The surface that the binder covered on this DUF1990 domain-containing protein from Deinococcus took in a helical stretch rich in aromatic residues and lysines, a neighbouring turn between strands, and the N-terminal strand. The binder was a 75-residue minibinder. All structures and effects on binding described here were a model's presumably reasonable guesses, and none was measured.

Target sequence: MTVYFSKPEAIALERHLETLKEAPLSFPSLEYAREHYHRDFVEFKVGQGDAAFKRAKVSLQAWSQFNLGWTFAVPQGRRLAVCINVLGLWVLAPHRMMDLRESPRYYRAVLGTLKGNPLSGVEVFEVSLSPFNEVMVRIESYAEPQGIYKLFGWWVRKLQLKVFQSFQARMTTSTVH

Starting binder: MDKDYYFKIPEIGYVLKIDSDGNFYRAISENDGDYEWEEIDDDDDDDDIEELLDDLEKLSKMSSDDLKDYFDDLR

Folding the sequences together gives this model.
Amino acid sequence: MTVYFSKPEAIALERHLETLKEAPLSFPSLEYAREHYHRDFVEFKVGQGDAAFKRAKVSLQAWSQFNLGWTFAVPQGRRLAVCINVLGLWVLAPHRMMDLRESPRYYRAVLGTLKGNPLSGVEVFEVSLSPFNEVMVRIESYAEPQGIYKLFGWWVRKLQLKVFQSFQARMTTSTVH
Amino acid sequence: MDKDYYFKIPEIGYVLKIDSDGNFYRAISENDGDYEWEEIDDDDDDDDIEELLDDLEKLSKMSSDDLKDYFDDLR
């Protein structure tokens, strides 16, 4: 587990991700995570029509769900470093892109955790444009706490829900006319 | 809360204080046993602080070797 006393610079996180370029996922598979890990999800409407779909898709492609001030994300290739402030310490949560699907009416990105992550499991980020022109965002996780965070299980769950809820509020607020 | 609570991980230089009003602080420096404190921002003041204190107590009972095994890199 990698922890910083001060907010790390992007280059430090990129250097850390380079050490993980060949690292396996910290869990067996997506199927295993779905069967054995705790599931959390949020699903919400963000608007109507193709323009709202494209805006929501761009937001997920930029990893905006992690850009909350007390969290931020730094991508490097197919890997993503999420850094989270926990009780005054910045905790590094490294991920790898497991799957990416994109079509005119659908977007899906799947992140899997790498070694040193406070969680093991997957996060699934989706946006869809329904046949009725509704734009839906779905964020779903199958994860369990690792190492010291097994002792903070309720706190880790609270932080995860805060990330989902904060992103939902931002997405629905920005679509209100 | 009647008094301040302290949680320390000396192996990594981490010191947490929770004052009697429920405010959270992290030590940013130490001089002869006196700490300089930085308040930790908290979006939710009505959190289940008792559950947090129980978890911190469990950590305080861990050996230094066990704690070092959880913290493999600190910067």

The first variant combined L59N, in the binder's first helix, with R75S, at its C-terminus, and checked in silico it looked like a downgrade. Neither it nor the starting design could be placed reliably on the target, so no contacts explained the difference.

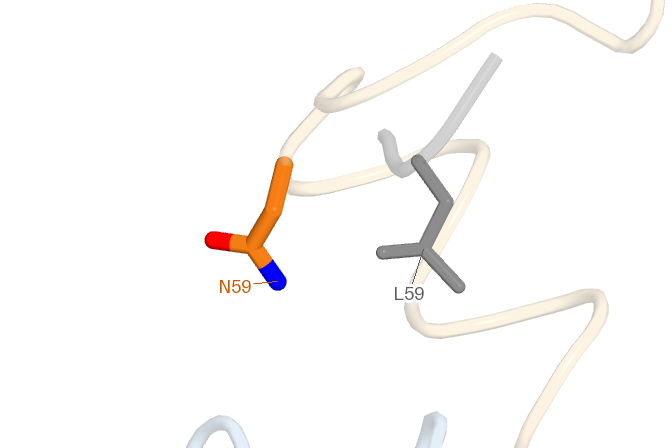
L59N, with the old side chain in gray and the new in orange; target residues, blue in these close-ups, are too distant to be drawn. These views use one predicted model apiece and draw its polar contacts as dashes; only those that persist from model to model count as bonds in the text.

Under I12M, in a binder loop, interaction with the target was predicted to be disfavoured. A branched hydrophobic side chain became a more flexible one, but the binder's placement was again too uncertain to suggest a cause.

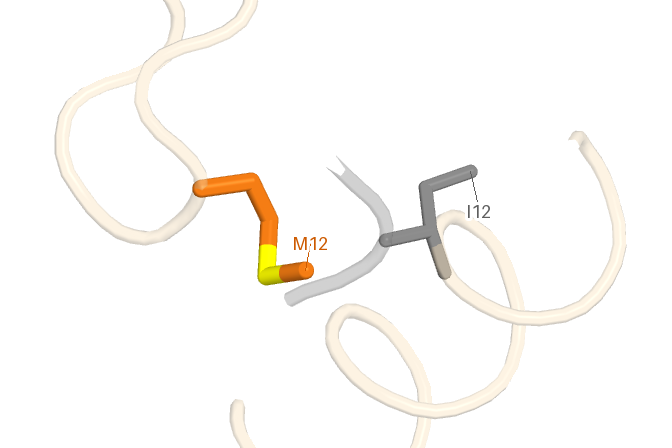
I12M, with no target residue near enough to be drawn.

Given G13K and Y70E, predicted binding rose, and this variant became the running best. The binder now had a credible position. Lys13, in its second strand, made no consistent contact, whereas Glu70, in its second helix, lay against the target's Gly147 and Ile148 and hydrogen-bonded to the Ile148 backbone. Since the substitutions came together, neither could take the credit alone.

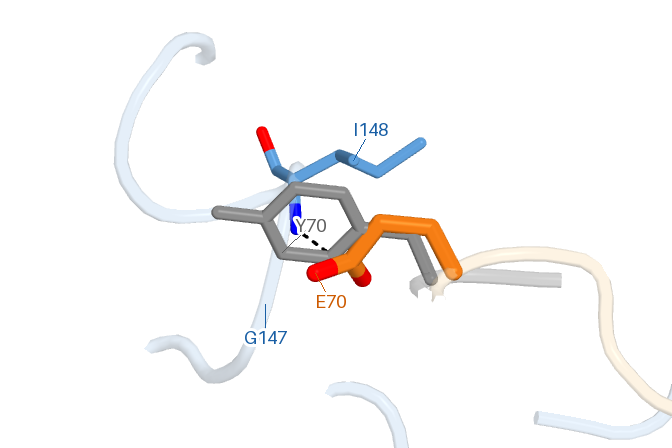
Y70E beside the target's Gly147 and Ile148.

The modelled affinity conferred by D55P trailed that of the running best by a wide margin. Asp55, in the binder's first helix, had rested against the target's Phe152 and hydrogen-bonded to Trp154; with proline, no dependable complex emerged. Proline cannot make that side-chain bond and lacks the backbone NH that a helix needs, so it may have harmed both contact and fold.

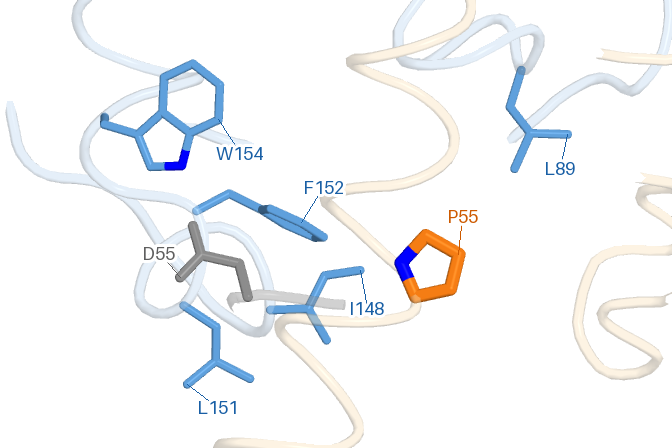
D55P overlaid on the earlier complex, near the target's Leu151, Phe152 and Trp154.

Checked in silico, I12F with D55V looked like a large downgrade. The binder's Ile12 had only grazed the target's Phe5, while Asp55 had held the hydrogen bond to Trp154. The variant had no clear docking position. Valine cannot replace that bond and phenylalanine needs more room than isoleucine, so either could have been responsible.

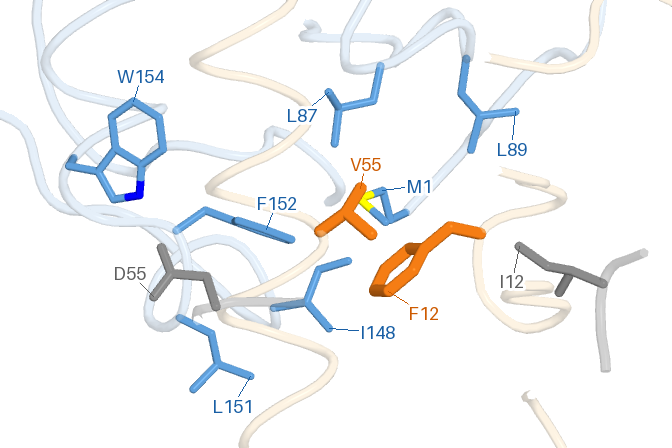
D55V and I12F overlaid on the earlier complex, with target residues including Leu89, Phe152 and Trp154.

Under L59R, interaction with the target was predicted to be strongly disfavoured. The binder's Leu59 had nestled against the target's Ile148 and Phe152, and with arginine the placement became uncertain. Burying a charge among hydrophobic side chains is costly, which probably explained the loss.

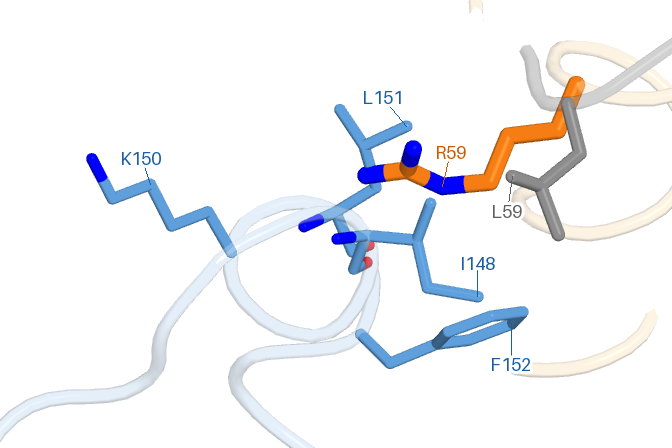
L59R overlaid on the earlier complex, near the target's Ile148, Leu151 and Phe152.

Given E51R, predicted binding stayed about level, and the running best was kept. In the binder's first helix, glutamate and arginine alike leaned on the target's Trp154, and the binder's Leu52 picked up a contact with Phe152. Both side chains have an aliphatic stem that can lie along a ring, so charge seemed to matter little in this arrangement.

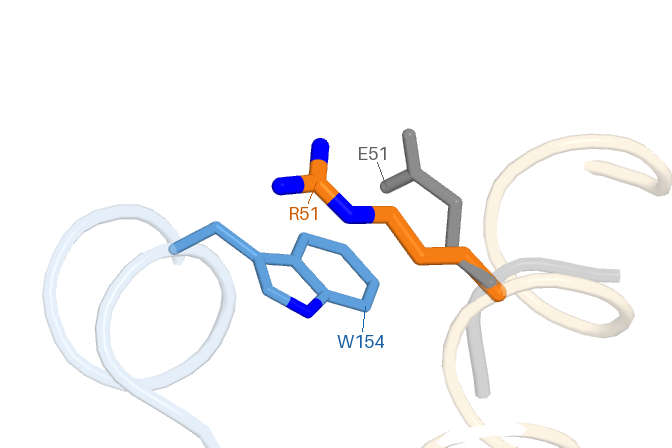
E51R beside the target's Trp154.

The computed affinity conferred by D46Y far exceeded that of the running best, and the substitution was carried forward. Asp46, in an acidic binder loop, had found no lasting partner, but Tyr46 settled against the target's Trp155, plausibly giving the loop an aromatic anchor. The backbones of the binder's Asp45 and Glu70 also gained hydrogen bonds, to the target's Lys158 and Met1 respectively, while the binder's Leu74 left the target's Val3.

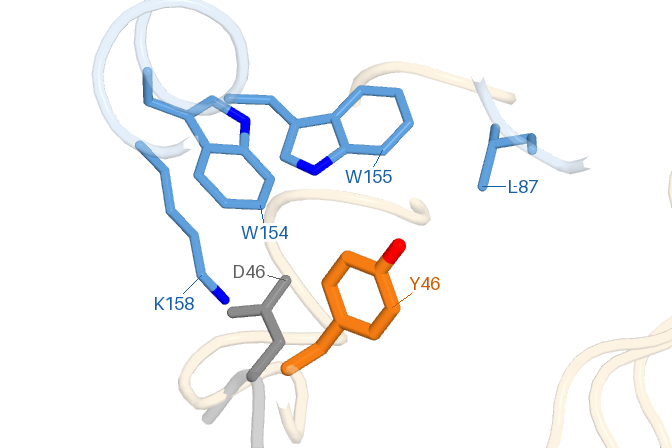
D46Y with the target's Leu87, Trp154, Trp155 and Lys158.

Checked in silico, D45W, K58V and E70V together looked like an upgrade, and all were kept. Where the binder's Asp45 had offered a backbone hydrogen bond to Lys158, Trp45 spread across the target's Leu87, Trp155, Leu159 and Lys162. The binder's Val58 only brushed the target's Leu151, which Lys58 had lain against. Val70 kept the backbone bond to Met1 and shifted from the target's Gly147 and Ile148 to Ile148, Tyr149 and Phe152.

Hydrophobic side chains at binder positions 45 and 70 thus met largely hydrophobic surfaces, a likely benefit, though the substitutions were not tested separately. Elsewhere, the binder's Glu51 formed a salt bridge with the target's Lys158.

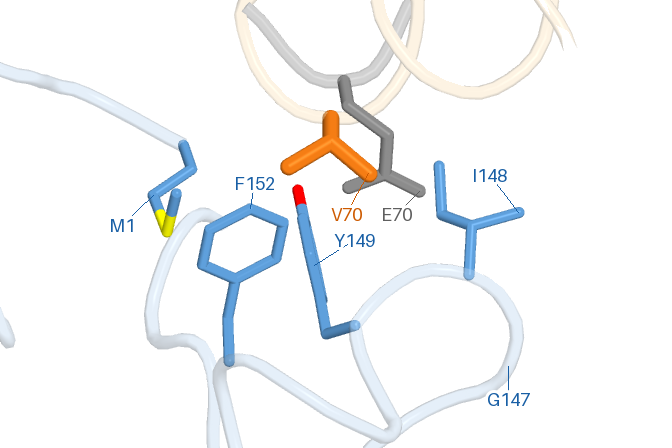
E70V with the target's Met1, Ile148, Tyr149 and Phe152.

Under E51R, now made in this newer running best, interaction was predicted to be strongly disfavoured, and the binder could no longer be placed with confidence. Glu51 was by now paired with the target's Lys158, so arginine presumably turned attraction into repulsion. The earlier neutral result had come from a design without that salt bridge: a substitution's effect depends on its background.

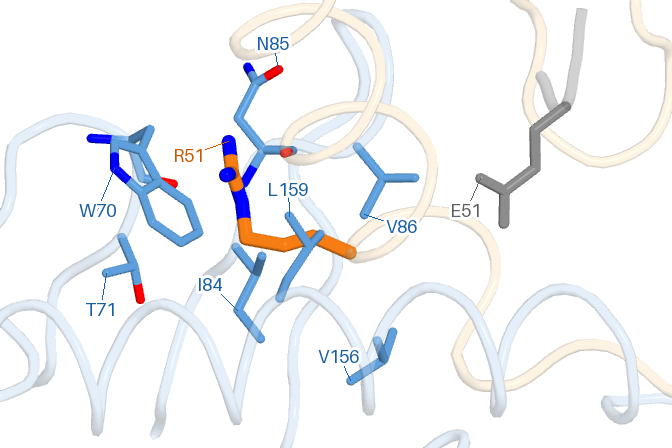
E51R overlaid on the earlier complex, with target residues including Trp70, Ile84 and Leu159.

Given E51R, D55P and D72Y, predicted binding dropped steeply. The binder's Glu51 had paired with the target's Lys158, Asp55 had touched Leu151 and hydrogen-bonded to Trp155, and Asp72, in a loop, had bonded to the Met1 backbone. No reliable complex remained. E51R and D55P had each been damaging alone, so little could be learned about D72Y.

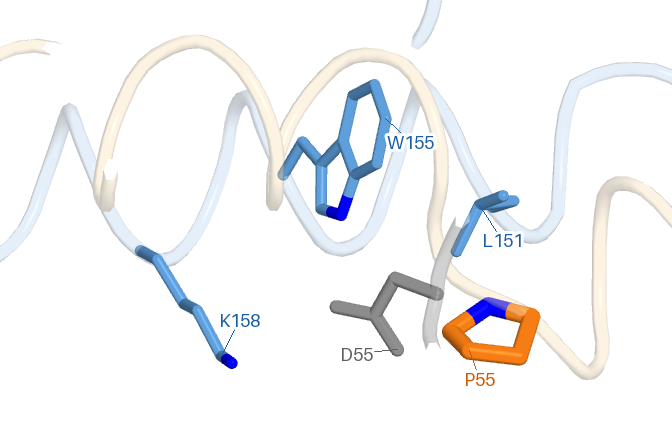
D55P overlaid on the earlier complex, near the target's Leu151, Trp155 and Lys158.

The modelled affinity conferred by D44H exceeded that of the running best, which this variant replaced. The binder's Asp44 had used its backbone to bond to the target's Lys162; His44 instead lay against the target's Trp70 and hydrogen-bonded to the Asn85 backbone. A ring that can also donate a hydrogen bond seemed well suited to that spot. Next to it, the binder's Trp45 traded Leu87 for Val86 and the Asn85 backbone, and Tyr46 gained a hydrogen bond to the target's Trp155.

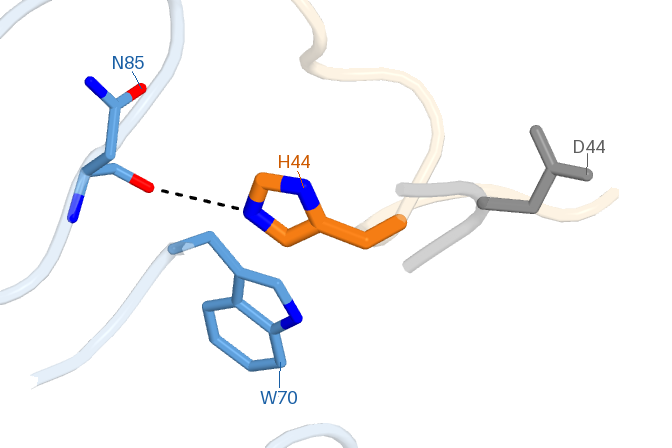
D44H beside the target's Trp70 and Asn85.

Checked in silico, R75F looked like a severe downgrade. The binder's terminal Arg75 had lain along the target's Thr2 and Tyr4 and made backbone hydrogen bonds with Val3 and Phe5, as paired strands do. Phe75 held no stable contact. Although those bonds belonged to the backbone, the arginine side chain apparently helped keep the strand in place.

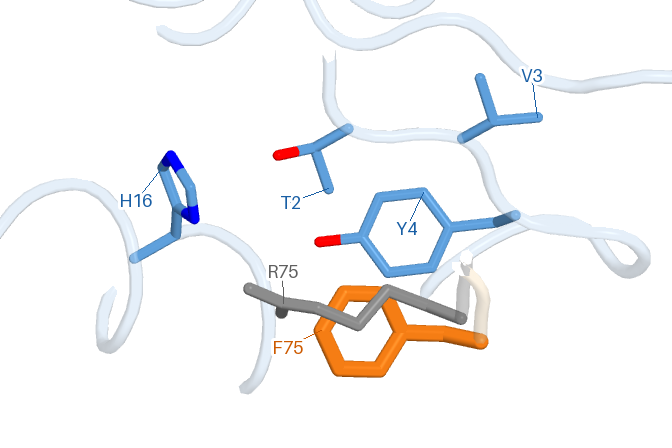
R75F with the target's Thr2, Val3, Tyr4 and His16.

Under Y14R, interaction was predicted to be heavily disfavoured. Tyr14, in the binder's second strand, had covered the target's Leu87 and Leu89 and hydrogen-bonded to the Leu87 backbone. With arginine, no trustworthy placement was found, probably because a flexible, charged side chain was a poor substitute for a ring between leucines.

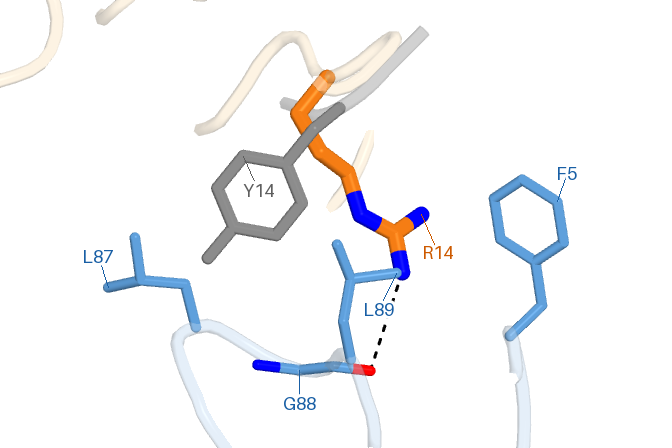
Y14R with the target's Phe5, Leu87, Gly88 and Leu89.

Given I12A, predicted binding fell sharply. The binder's Ile12 had only skimmed the target's Phe5 and Leu89, so losing that contact hardly explained the size of the effect. Other contacts shifted, however: the binder's Arg26, Ile40 and His44 left the target's Gly88, Leu87 and Trp70 respectively, while its Asp42 and Asp43 found new partners. Isoleucine may have supported the binder's local shape, which would also fit the poor result with methionine.

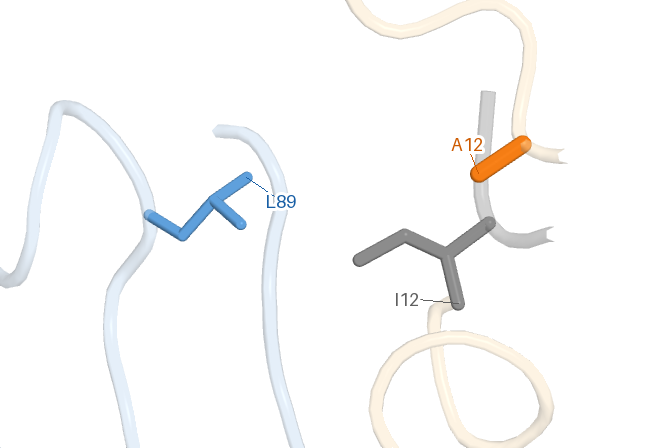
I12A near the target's Leu89.

The computed affinity conferred by Y14H, I40V and D73E fell far short of the running best. The binder's His14 kept the hydrogen bond to the target's Leu87 backbone, but lay on Gly88 and Leu89 instead of Leu87 and Leu89. Its loop residue 40, shortened to valine, left Leu87 and Gly88 and scarcely reached Asn85. Glu73 still bonded to the target's Thr2 but lost the backbone pairing with Val3. These conservative changes each loosened a contact, and the blame could not be divided.

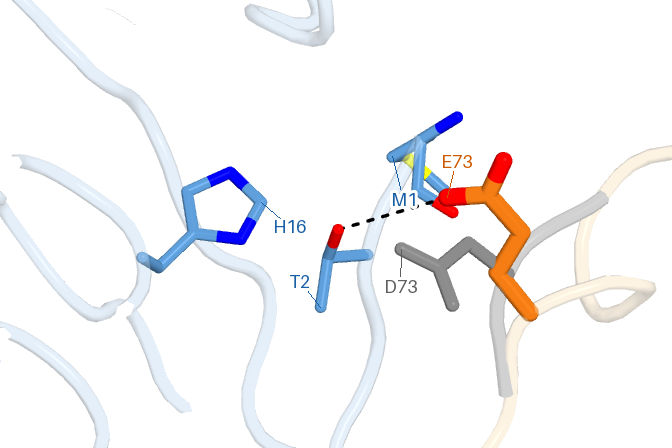
D73E with the target's Met1, Thr2 and His16.

Checked in silico, D55S with V70Y looked like a major downgrade. The binder's Asp55 had by now been touching the target's Trp154 and forming a salt bridge with Lys158; Ser55 contacted Phe152 and Trp155 instead, hydrogen-bonding to the latter. The binder's Tyr70 lay on Gly147 and Ile148, giving up valine's contacts with Tyr149, Phe152 and the Met1 backbone. The missing charge, the bulky ring or both could have been at fault.

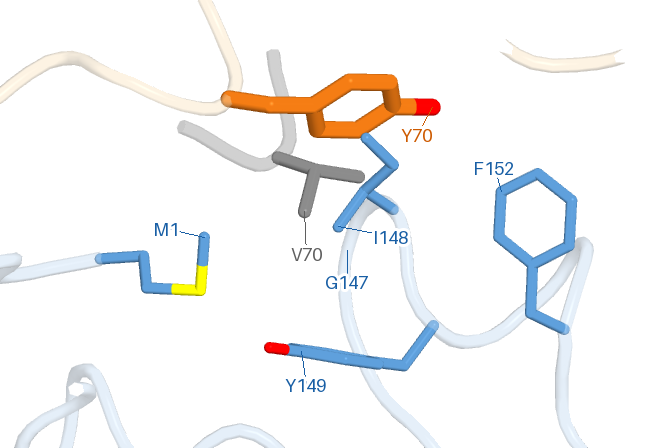
V70Y with the target's Met1, Gly147, Ile148, Tyr149 and Phe152.

Under D55N, interaction was predicted to be disfavoured. The binder's Asn55 still touched the target's Trp154, but the salt bridge to Lys158 disappeared, as did hydrogen bonds from the binder's Trp45 and Tyr46. Asparagine is nearly aspartate's shape without its charge, so the result suggested that the charge itself was useful.

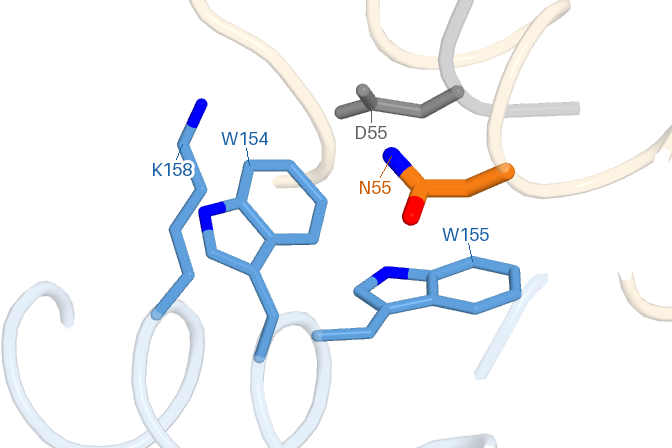
D55N with the target's Trp154, Trp155 and Lys158.

The best design overall was the one that had acquired D44H. Relative to the start it carried G13K, D44H, D45W, D46Y, K58V and Y70V, and it was predicted to bind far better, through a confidently modelled interface.

Final binder: MDKDYYFKIPEIKYVLKIDSDGNFYRAISENDGDYEWEEIDDDHWYDDIEELLDDLEVLSKMSSDDLKDVFDDLR

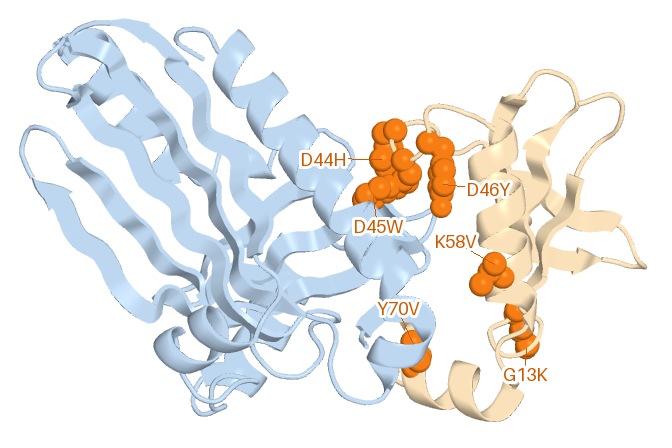
The final complex, with the target pale blue, the binder pale orange and the side chains that differ from the start as orange spheres.

The predictions favoured a binder that met the target's helical stretch with hydrophobic side chains and its lysines with acids. Rings suited binder positions 44 to 46: histidine by the target's Trp70, tryptophan among Ile84, Val86, Leu159 and Val163, and tyrosine at Trp155. The binder's Leu59 and Val70 covered the patch around Phe152, while its Glu51 and Asp55 paired with Lys158 and its Asp47 with Lys162. The evidence for Trp45 and Val70 came only from combined substitutions.

Elsewhere, the predictions favoured the binder's Tyr14 and Ile40 over the target's turn at Leu87, isoleucine at binder position 12, and a terminal strand with Asp73 and Arg75 paired to the target's N-terminal strand. They disfavoured arginine at binder positions 14 and 59, or at 51 once it faced Lys158, as well as proline or loss of charge at 55, alanine at 12 and phenylalanine at 75.